Engineer: A leucine on a target loop sits cupped by this nanobody's CDR and framework side chains. The target is an Aspergillus beta/gamma crystallin 'Greek key' domain-containing protein: MVRLAHAFVSLLGLSPFAMAQTIPQVTLWKDMYYEGDSVQVPADNHCHALSEFQPDLTRQVSSIQIPDGIQCYLTEWECLGIIDDADTKIIGSPGISSLYNVDFNNKLVNIACLTPA

The starting nanobody is: QVQLQQSGGGLVQAGGSLRLSCAASGRTSSIYVMGWFRQAPGKEREFVGGILWNGDYTTYADSVRGRFTISRDDAKATVYLQMNSLKPEDTAVYYCATRYIPDDVQYGDLYSIWGQGTQVTVSS

Computed backbone of the complex, before any changes:
């Protein structure tokens, strides 16, 4: 009975009107396994510095959730200024539960998330 | 799968302008970003500027900011480097390079394909 409140709220959130107009969001998590402070970044084909967001998770991101059909370009320097591939990663859906797996934990400064053309 | 063909370049006097072109062919849908690099004799290759393939975001090295502009023509799959207020220090072989995502990779490093290079010489 108590769980019906969550289902009821979820059904209201699934209205066709609410679903039609959102830009996909990528969630950056401070801790591994999608824990701790988090921030959402729009998948709008632009490069964003993490310092644009609140909370500012610059060099503090350990996991990332990425919606279907989205790929993100991650860098610890300028978004497009990377000569050395080791300081740049690409991560697609569904994301990564630990940036340690690609030697990029706590390195993220700039992110660009792209929707398919 | 992606090939890059460069054109433009040449000799110009200091203060002059040139436009370089980099035309992509093949599986251009796998391109993520296009960059311009340069290498002067006896120096390491350095980043000049770059552009997101599907976006309007550009960035530049400090040494060229305000003088060089990157633009894209989607219909021709071509990126341009407009170089203004050229200095003798801009003399180099200029390369375009694309960075792309390998098929079937959920995460990993970006890979690059390089154009053939174009000589730019700026005389004083």
């Amino acid at each position: 009975m108590v769980r019906l409140a969550h289902a009821f709220v979820s059904l209201l959130g699934l209205s066709p009107f609410a679903m039609a107009q959102t830009i996909p969001q990528v969630t950056l998590w401070k801790d591994m396994y999608y824990e701790g402070d988090s921030v959402q970044v729009p998948a709008d084909n632009h490069c964003h510095a993490l310092s644009e967001f609140q909370p500012d998770l610059t060099r503090q991101v350990s996991s990332i959730q990425i919606p279907d059909g989205i790929q993100c370009y991650l860098t610890e320097w300028e978004c497009l200024g990377i000569i050395d591939d080791a300081d740049t990663k690409i991560i697609g859906s569904p994301g990564i539960s630990s940036l340690y797996n690609v030697d990029f934990n706590n390195k993220l400064v700039n992110i660009a998330c792209l929707t398919p053309a | 799968q992606v090939q890059l063909q460069q054109s433009g370049g040449g000799l110009v006097q200091a203060g002059g302008s040139l436009r370089l072109s980099c035309a992509a062919s093949g599986r251009t849908s796998s391109i993520y970003v296009m960059g311009w690099f340069r290498q002067a004799p006896g120096k390491e290759r350095e980043f000049v500027g770059g552009i997101l393939w599907n976006g309007d975001y550009t960035t530049y090295a400090d040494s060229v900011r305000g003088r060089f502009t990157i633009s894209r023509d989607d219909a021709k799959a071509t990126v341009y480097l407009q170089m203004n207020s050229l200095k003798p220090e801009d003399t180099a072989v200029y390369y375009c390079a694309t960075r792309y995502i390998p098929d079937d990779v959920q995460y990993g490093d970006l890979y690059s394909i390089w154009g053939q290079g174009t000589q730019v010489t700026v005389s004083s």

Analyst: That is target Leu80, numbering each chain sequentially rather than by antibody convention. The binder's CDR3 also pairs with the target strand around Ile90. All structures and outcomes here are computed, so real binding may differ.

Engineer: Binder Tyr57, in CDR2, rests on target Cys47, Cys79 and Leu80. How does Tyr57→Asn change binding?

Analyst: It leaves predicted binding about as is. Asn hydrogen-bonds to target His46 and the Cys47 backbone, perhaps offsetting the lost ring packing. The starting design remains the incumbent.

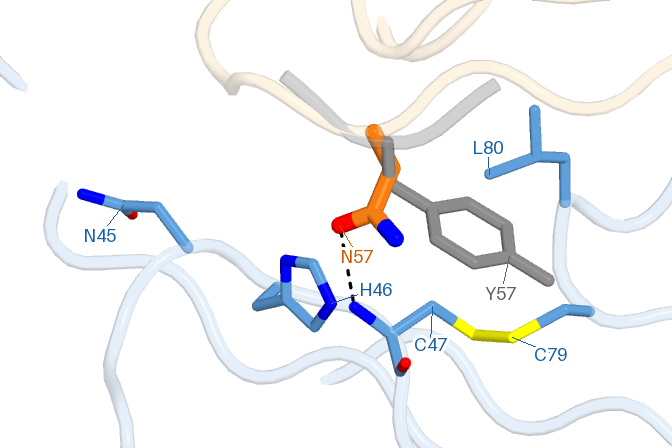
Tyr57→Asn, with the old side chain gray, the new one orange, and target residues including His46, Cys47 and Leu80 blue. Each close-up shows one of several predicted models, with close polar atoms joined by dashes; the description keeps to bonds found in a majority of the models.

Engineer: In CDR3, Tyr107 contacts target Ile91, Ile96 and Val102, while Leu110 meets target Tyr73, Thr88 and Ile90. Is Tyr107→Gly/Leu110→Tyr worth it?

Analyst: Not for binding; no real change is expected. Both new residues only graze the target, and contacts gained by CDR1 may compensate.

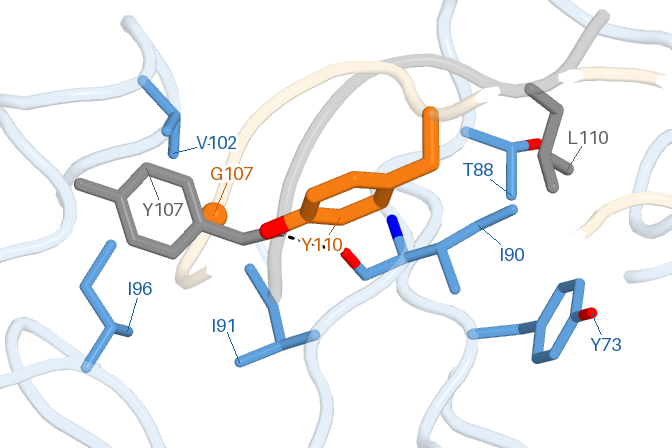
Tyr107→Gly/Leu110→Tyr beside target Tyr73, Ile90, Ile91 and Val102.

Engineer: Tyr32, in CDR1, lies against target Tyr73, Ile90 and Leu114. How does Tyr32→Arg alter the interaction?

Analyst: The predicted interaction is greatly enhanced, and this mutant becomes the incumbent. Arg keeps target Tyr73 and Leu114, adds Gln71, Thr115 and Pro116, and hydrogen-bonds to the Gly69 backbone. Its flexible reach and polar tip probably help.

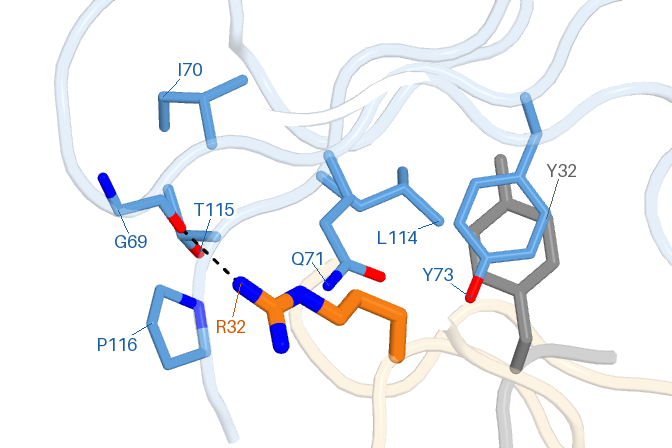
Tyr32→Arg with target Gly69, Gln71, Tyr73 and Leu114.

Engineer: Alongside those Arg32 contacts, binder Met34 brushes target Ile83, and Tyr107 meets target Ile96, Asn101 and Val102. Would Arg32→Ile/Met34→Val/Tyr107→Asn tighten or loosen the grip?

Analyst: Loosen it sharply, the prediction says. No reliable binding arrangement emerges, so contacts cannot say which mutation is responsible.

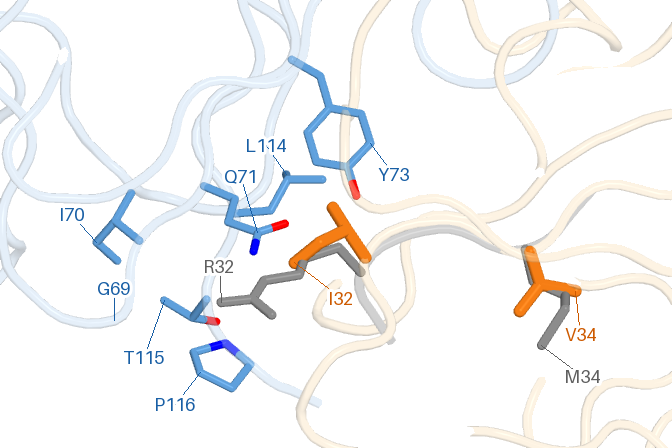
Arg32→Ile/Met34→Val overlaid on the earlier pose, near target Gln71, Tyr73 and Leu114.

Engineer: In CDR2, Trp53 touches target Ala117, Asn54 hydrogen-bonds to target Thr115 and Pro116, and Tyr57 now skims target Cys79. Is Trp53→Asp/Asn54→Glu/Tyr57→Val beneficial?

Analyst: No, it is predicted to be highly detrimental, and the binder cannot be placed with confidence. Losing two aromatic side chains while adding adjacent negative charges may be too disruptive.

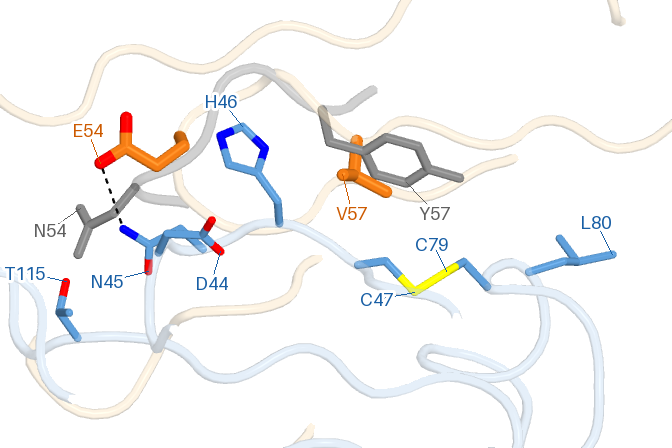
Asn54→Glu/Tyr57→Val near target Asn45, Cys79 and Thr115.

Engineer: Tyr100, in CDR3, lightly touches target Gln71, Tyr73 and Ile90. Would Tyr100→His hurt binding?

Analyst: Yes, it's predicted to hurt. His makes no lasting target contact. The larger ring may supply useful edge packing or support the loop.

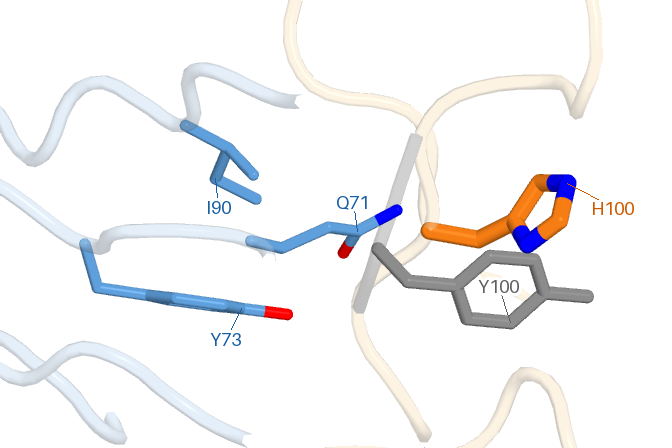
Tyr100→His beside target Gln71, Tyr73 and Ile90.

Engineer: Gly55, in CDR2, just reaches target Asn45. What does Gly55→Glu do?

Analyst: It erodes predicted binding. Glu settles against target Asn45, but CDR1 loses contacts with target Pro116 and Ala117. The added charge may sit poorly near target Asp44.

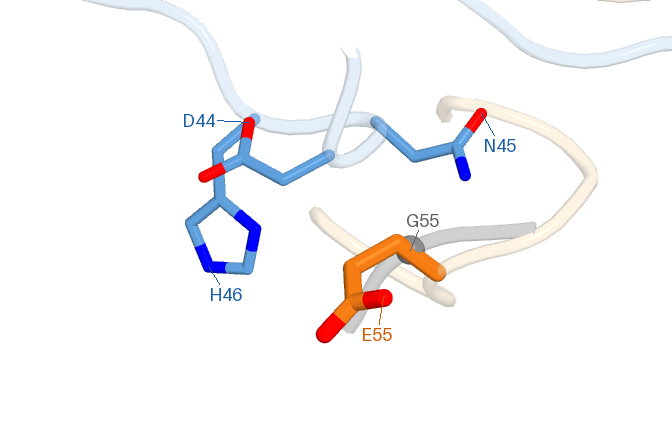
Gly55→Glu with target Asp44, Asn45 and His46.

Engineer: Binder Arg32 still hydrogen-bonds to target Gly69, and Tyr107 to target Asn101, while CDR3's Tyr111 has no stable contact. Is Arg32→Ile/Tyr107→Asn/Tyr111→Glu worthwhile?

Analyst: Probably, yes. A gain is predicted, making this the incumbent. In a shifted pose, Ile32 lies on hydrophobic target Tyr73, Ile90 and Leu114. Asn107 contacts target Ile91 and Ile96 and hydrogen-bonds to the Gly92 backbone, while Glu111 stays unengaged. The same mutations at 32 and 107 fare badly alongside Met34→Val, so context evidently matters, and none earns sole credit.

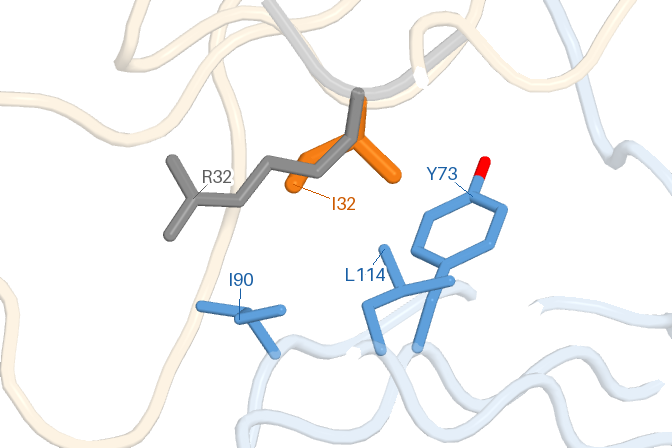
Arg32→Ile with the old binder overlaid on the new pose, against target Tyr73, Ile90 and Leu114.

Engineer: Val33, in CDR1, contacts target Tyr73, Leu80 and Ile82. Binder Gly55 and Asp56 both graze target Asn45. How does Val33→Met/Gly55→Asn/Asp56→Thr alter the interaction?

Analyst: The modelled interaction is diminished. Asn55 hydrogen-bonds to the target's Asn45 backbone, but Met33 loses target Ile82 and Thr56 holds no contact. The longer Met may fit less neatly, though its effect isn't isolated.

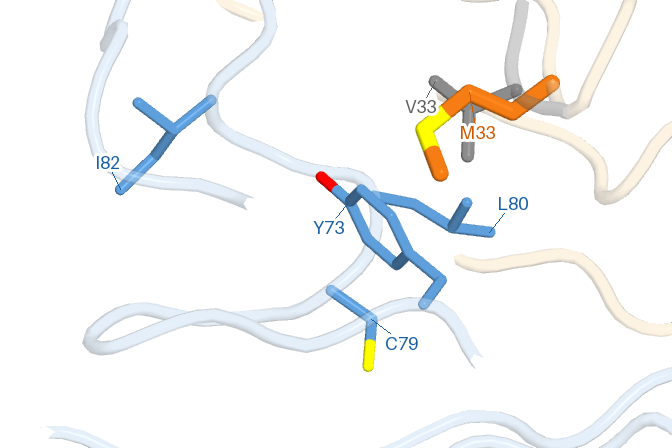
Val33→Met among target Tyr73, Leu80 and Ile82.

Engineer: Binder Gly55 borders target Asn45, Asn107 bonds to target Gly92, and Asp109 forms a salt bridge with target Lys89. Would Gly55→Ile/Asn107→Glu/Asp109→Ser tighten or loosen the grip?

Analyst: It is expected to loosen greatly, with no dependable pose. Ser cannot keep the salt bridge, and Glu brings charge toward hydrophobic residues; either could contribute.

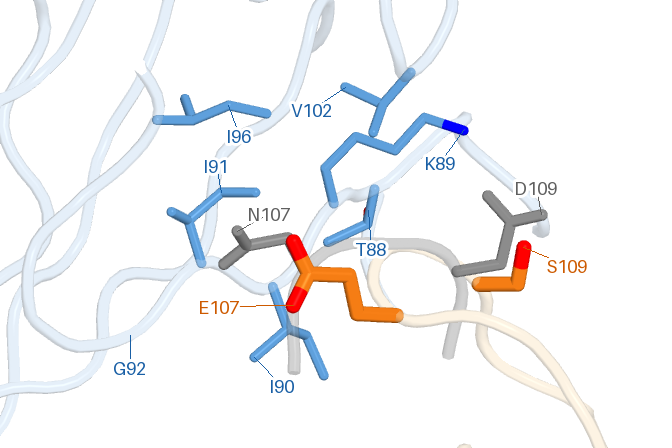
Asn107→Glu/Asp109→Ser near target Lys89, Ile91, Gly92 and Ile96.

Engineer: Binder Ile32 sits on target Tyr73, Ile90 and Leu114. Can Ile32→Phe be regarded as beneficial?

Analyst: No, it is computed to be strongly detrimental. Phe keeps those partners and adds target Gln71, so the contacts don't explain the drop. A rigid ring may suit this patch less than an aliphatic chain.

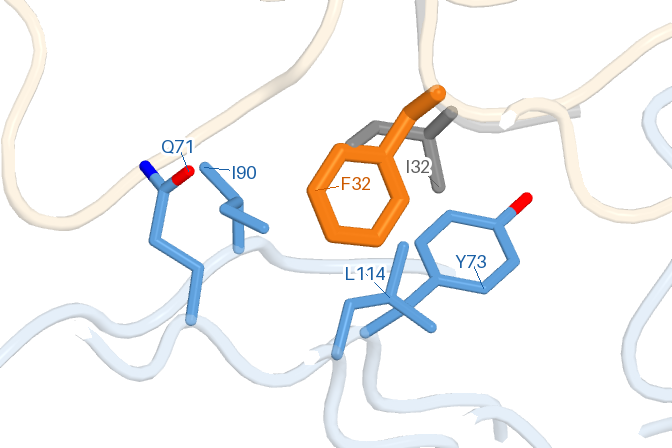
Ile32→Phe against target Gln71, Tyr73, Ile90 and Leu114.

Engineer: Binder Tyr57 now leans on target His46, Cys47 and Leu80, and Leu110 on target Tyr73, Thr88, Lys89 and Ile90. Would Tyr57→Ser/Leu110→Ile hurt?

Analyst: Yes, it's predicted to hurt badly. Ser57 offers only a hydrogen bond to the target's Cys47 backbone, and Ile110 loses target Thr88 and Lys89. Thinner packing in both places is a plausible cause.

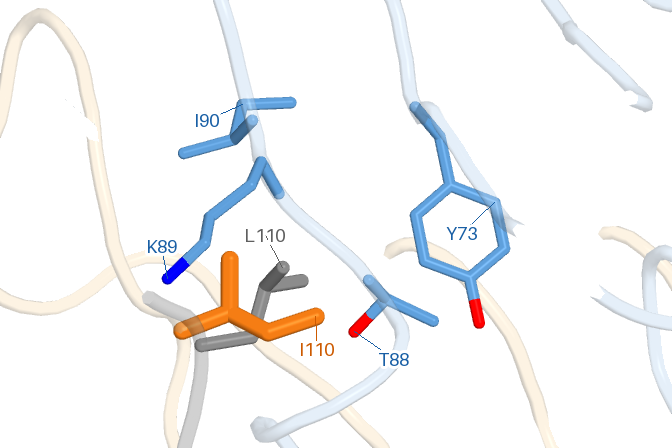
Leu110→Ile beside target Tyr73, Thr88, Lys89 and Ile90.

Engineer: With binder Ile32 and Tyr57 placed as before, CDR2's Leu52 touches target His46, Leu80, Ala112 and Leu114. How does Ile32→Tyr/Leu52→Met/Tyr57→Phe change binding?

Analyst: It weakens predicted binding. Tyr32 misses target Ile90, Met52 keeps only target Leu114, and Phe57 meets target Cys79 and Leu80. Shape seems to matter beyond hydrophobicity, though the blame can't be divided.

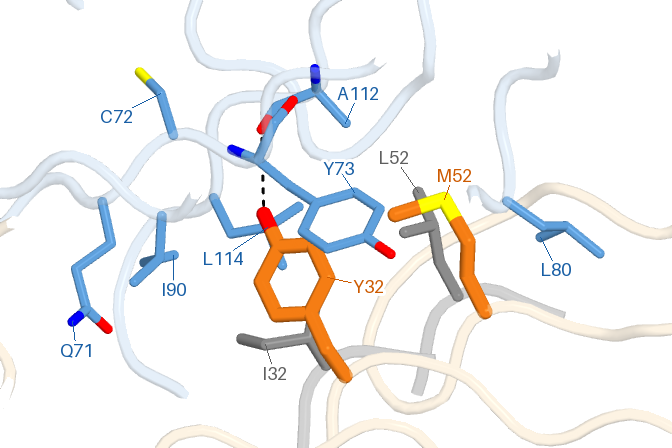
Ile32→Tyr/Leu52→Met with target Tyr73, Leu80, Ile90 and Leu114.

Engineer: Binder Val33 spans target Tyr73, Leu80 and Ile82, CDR2's Gly50 skims target Leu80, and CDR3's Ile101 meets target Ile90. Is Val33→Thr/Gly50→Pro/Ile101→Val worth it?

Analyst: Probably not; binding is predicted to fall. Pro50 presses on target Leu80 and Val101 keeps target Ile90, but Thr33 retains only target Tyr73. A hydroxyl in an oily spot, or backbone strain from proline, could be responsible.

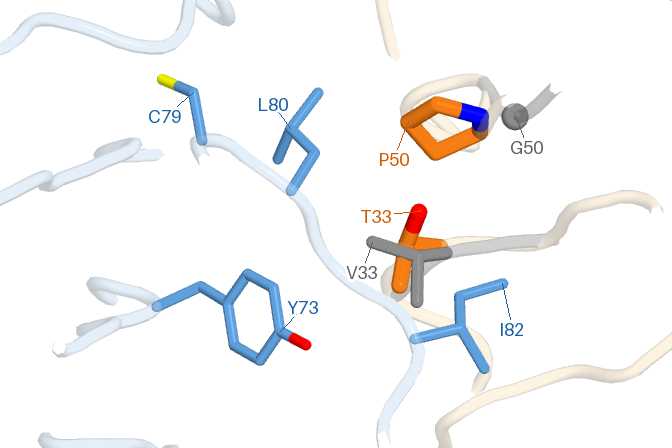
Val33→Thr/Gly50→Pro near target Tyr73, Leu80 and Ile82.

Engineer: Binder Gly55 grazes target Asn45, and CDR3's Gln106 pairs backbone to backbone with target Gly92. How does Gly55→Thr/Gln106→Ile alter the interaction?

Analyst: The predicted interaction is enhanced, and this mutant becomes the incumbent. Thr55 rests on target Asn45, Ile106 keeps the backbone bond, and Tyr57 gains a hydrogen bond to the target's Cys47 backbone. Beta-branched Ile may favor strand pairing while Thr adds uncharged contact, but their effects aren't separated.

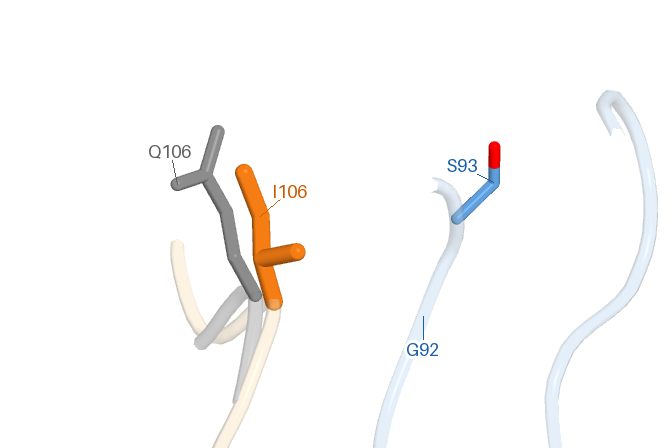
Gln106→Ile beside target Gly92 and Ser93.

Engineer: Binder Tyr57 engages target His46, Cys47 and Leu80, and Asp109 pairs with target Lys89. Would Tyr57→Arg/Asp109→Trp tighten or loosen the grip?

Analyst: Loosen it severely, by prediction, leaving no trustworthy pose. Removing the aromatic packing and the salt bridge together probably undermines both patches.

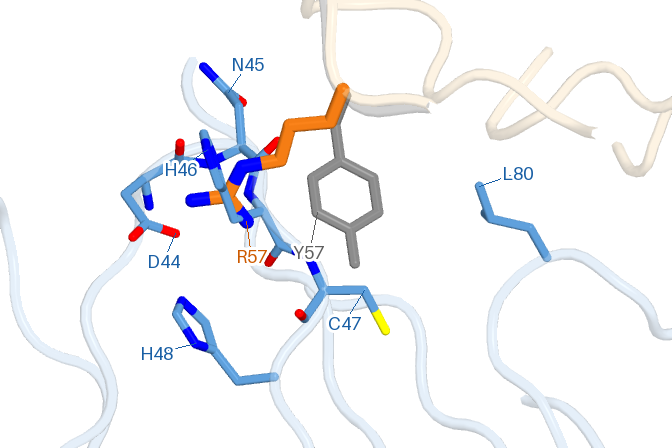
Tyr57→Arg overlaid on the earlier pose, near target His46, Cys47 and Leu80.

Engineer: Binder Leu52 contacts target His46, Leu80 and Ala112, sharing the first two with Tyr57. Is Leu52→Arg/Tyr57→Asp beneficial?

Analyst: No, it is expected to be detrimental. Arg52 makes only glancing contacts, and Asp57 trades packing for a hydrogen bond to target His46. Charged side chains probably cover target Leu80 poorly.

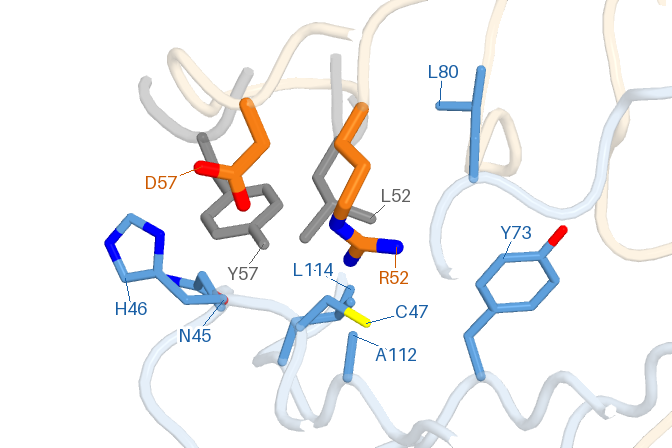
Leu52→Arg/Tyr57→Asp with target His46, Cys47, Leu80 and Ala112.

Engineer: Which design comes out best?

Analyst: The incumbent carrying Tyr32→Ile/Gly55→Thr/Gln106→Ile/Tyr107→Asn/Tyr111→Glu. It has a confidently modelled interface and is predicted to bind far better than the start: QVQLQQSGGGLVQAGGSLRLSCAASGRTSSIIVMGWFRQAPGKEREFVGGILWNTDYTTYADSVRGRFTISRDDAKATVYLQMNSLKPEDTAVYYCATRYIPDDVINGDLESIWGQGTQVTVSS

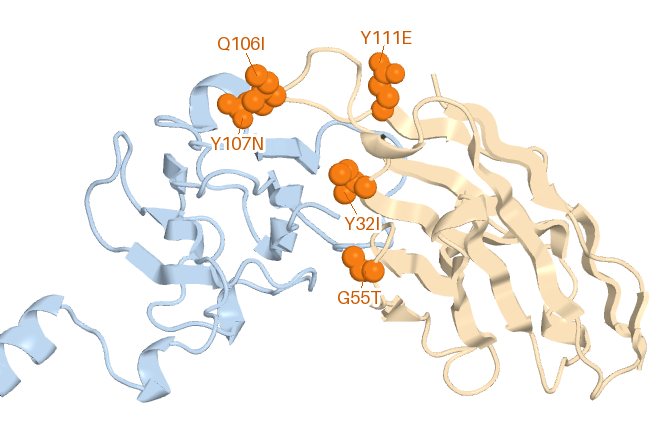
The final complex, with the target pale blue, the binder pale orange, and side chains that differ from the start as orange spheres.

Engineer: So what does this target want from a binder?

Analyst: The predictions favor close hydrophobic cover of target Leu80 by binder Val33, Phe47, Leu52 and Tyr57, although Asn is tolerated at 57 in the starting design. Over target Tyr73 and Ile90, they favor aliphatic binder Ile32 and Leu110; Arg32 also beats Tyr in the earlier pose. CDR3 pairs its backbone at 106 and 108 with target Gly92 and Ile90, supported by Asn107's hydrogen bond and Asp109's salt bridge to target Lys89. Small, neutral Thr55 fits beside target Asn45.

They disfavor aromatic rings at binder position 32, Glu at 55 and His at 100. Adding charge to CDR2 or replacing Val33 or Asp109 also looks risky, though that evidence comes mostly from combined mutations.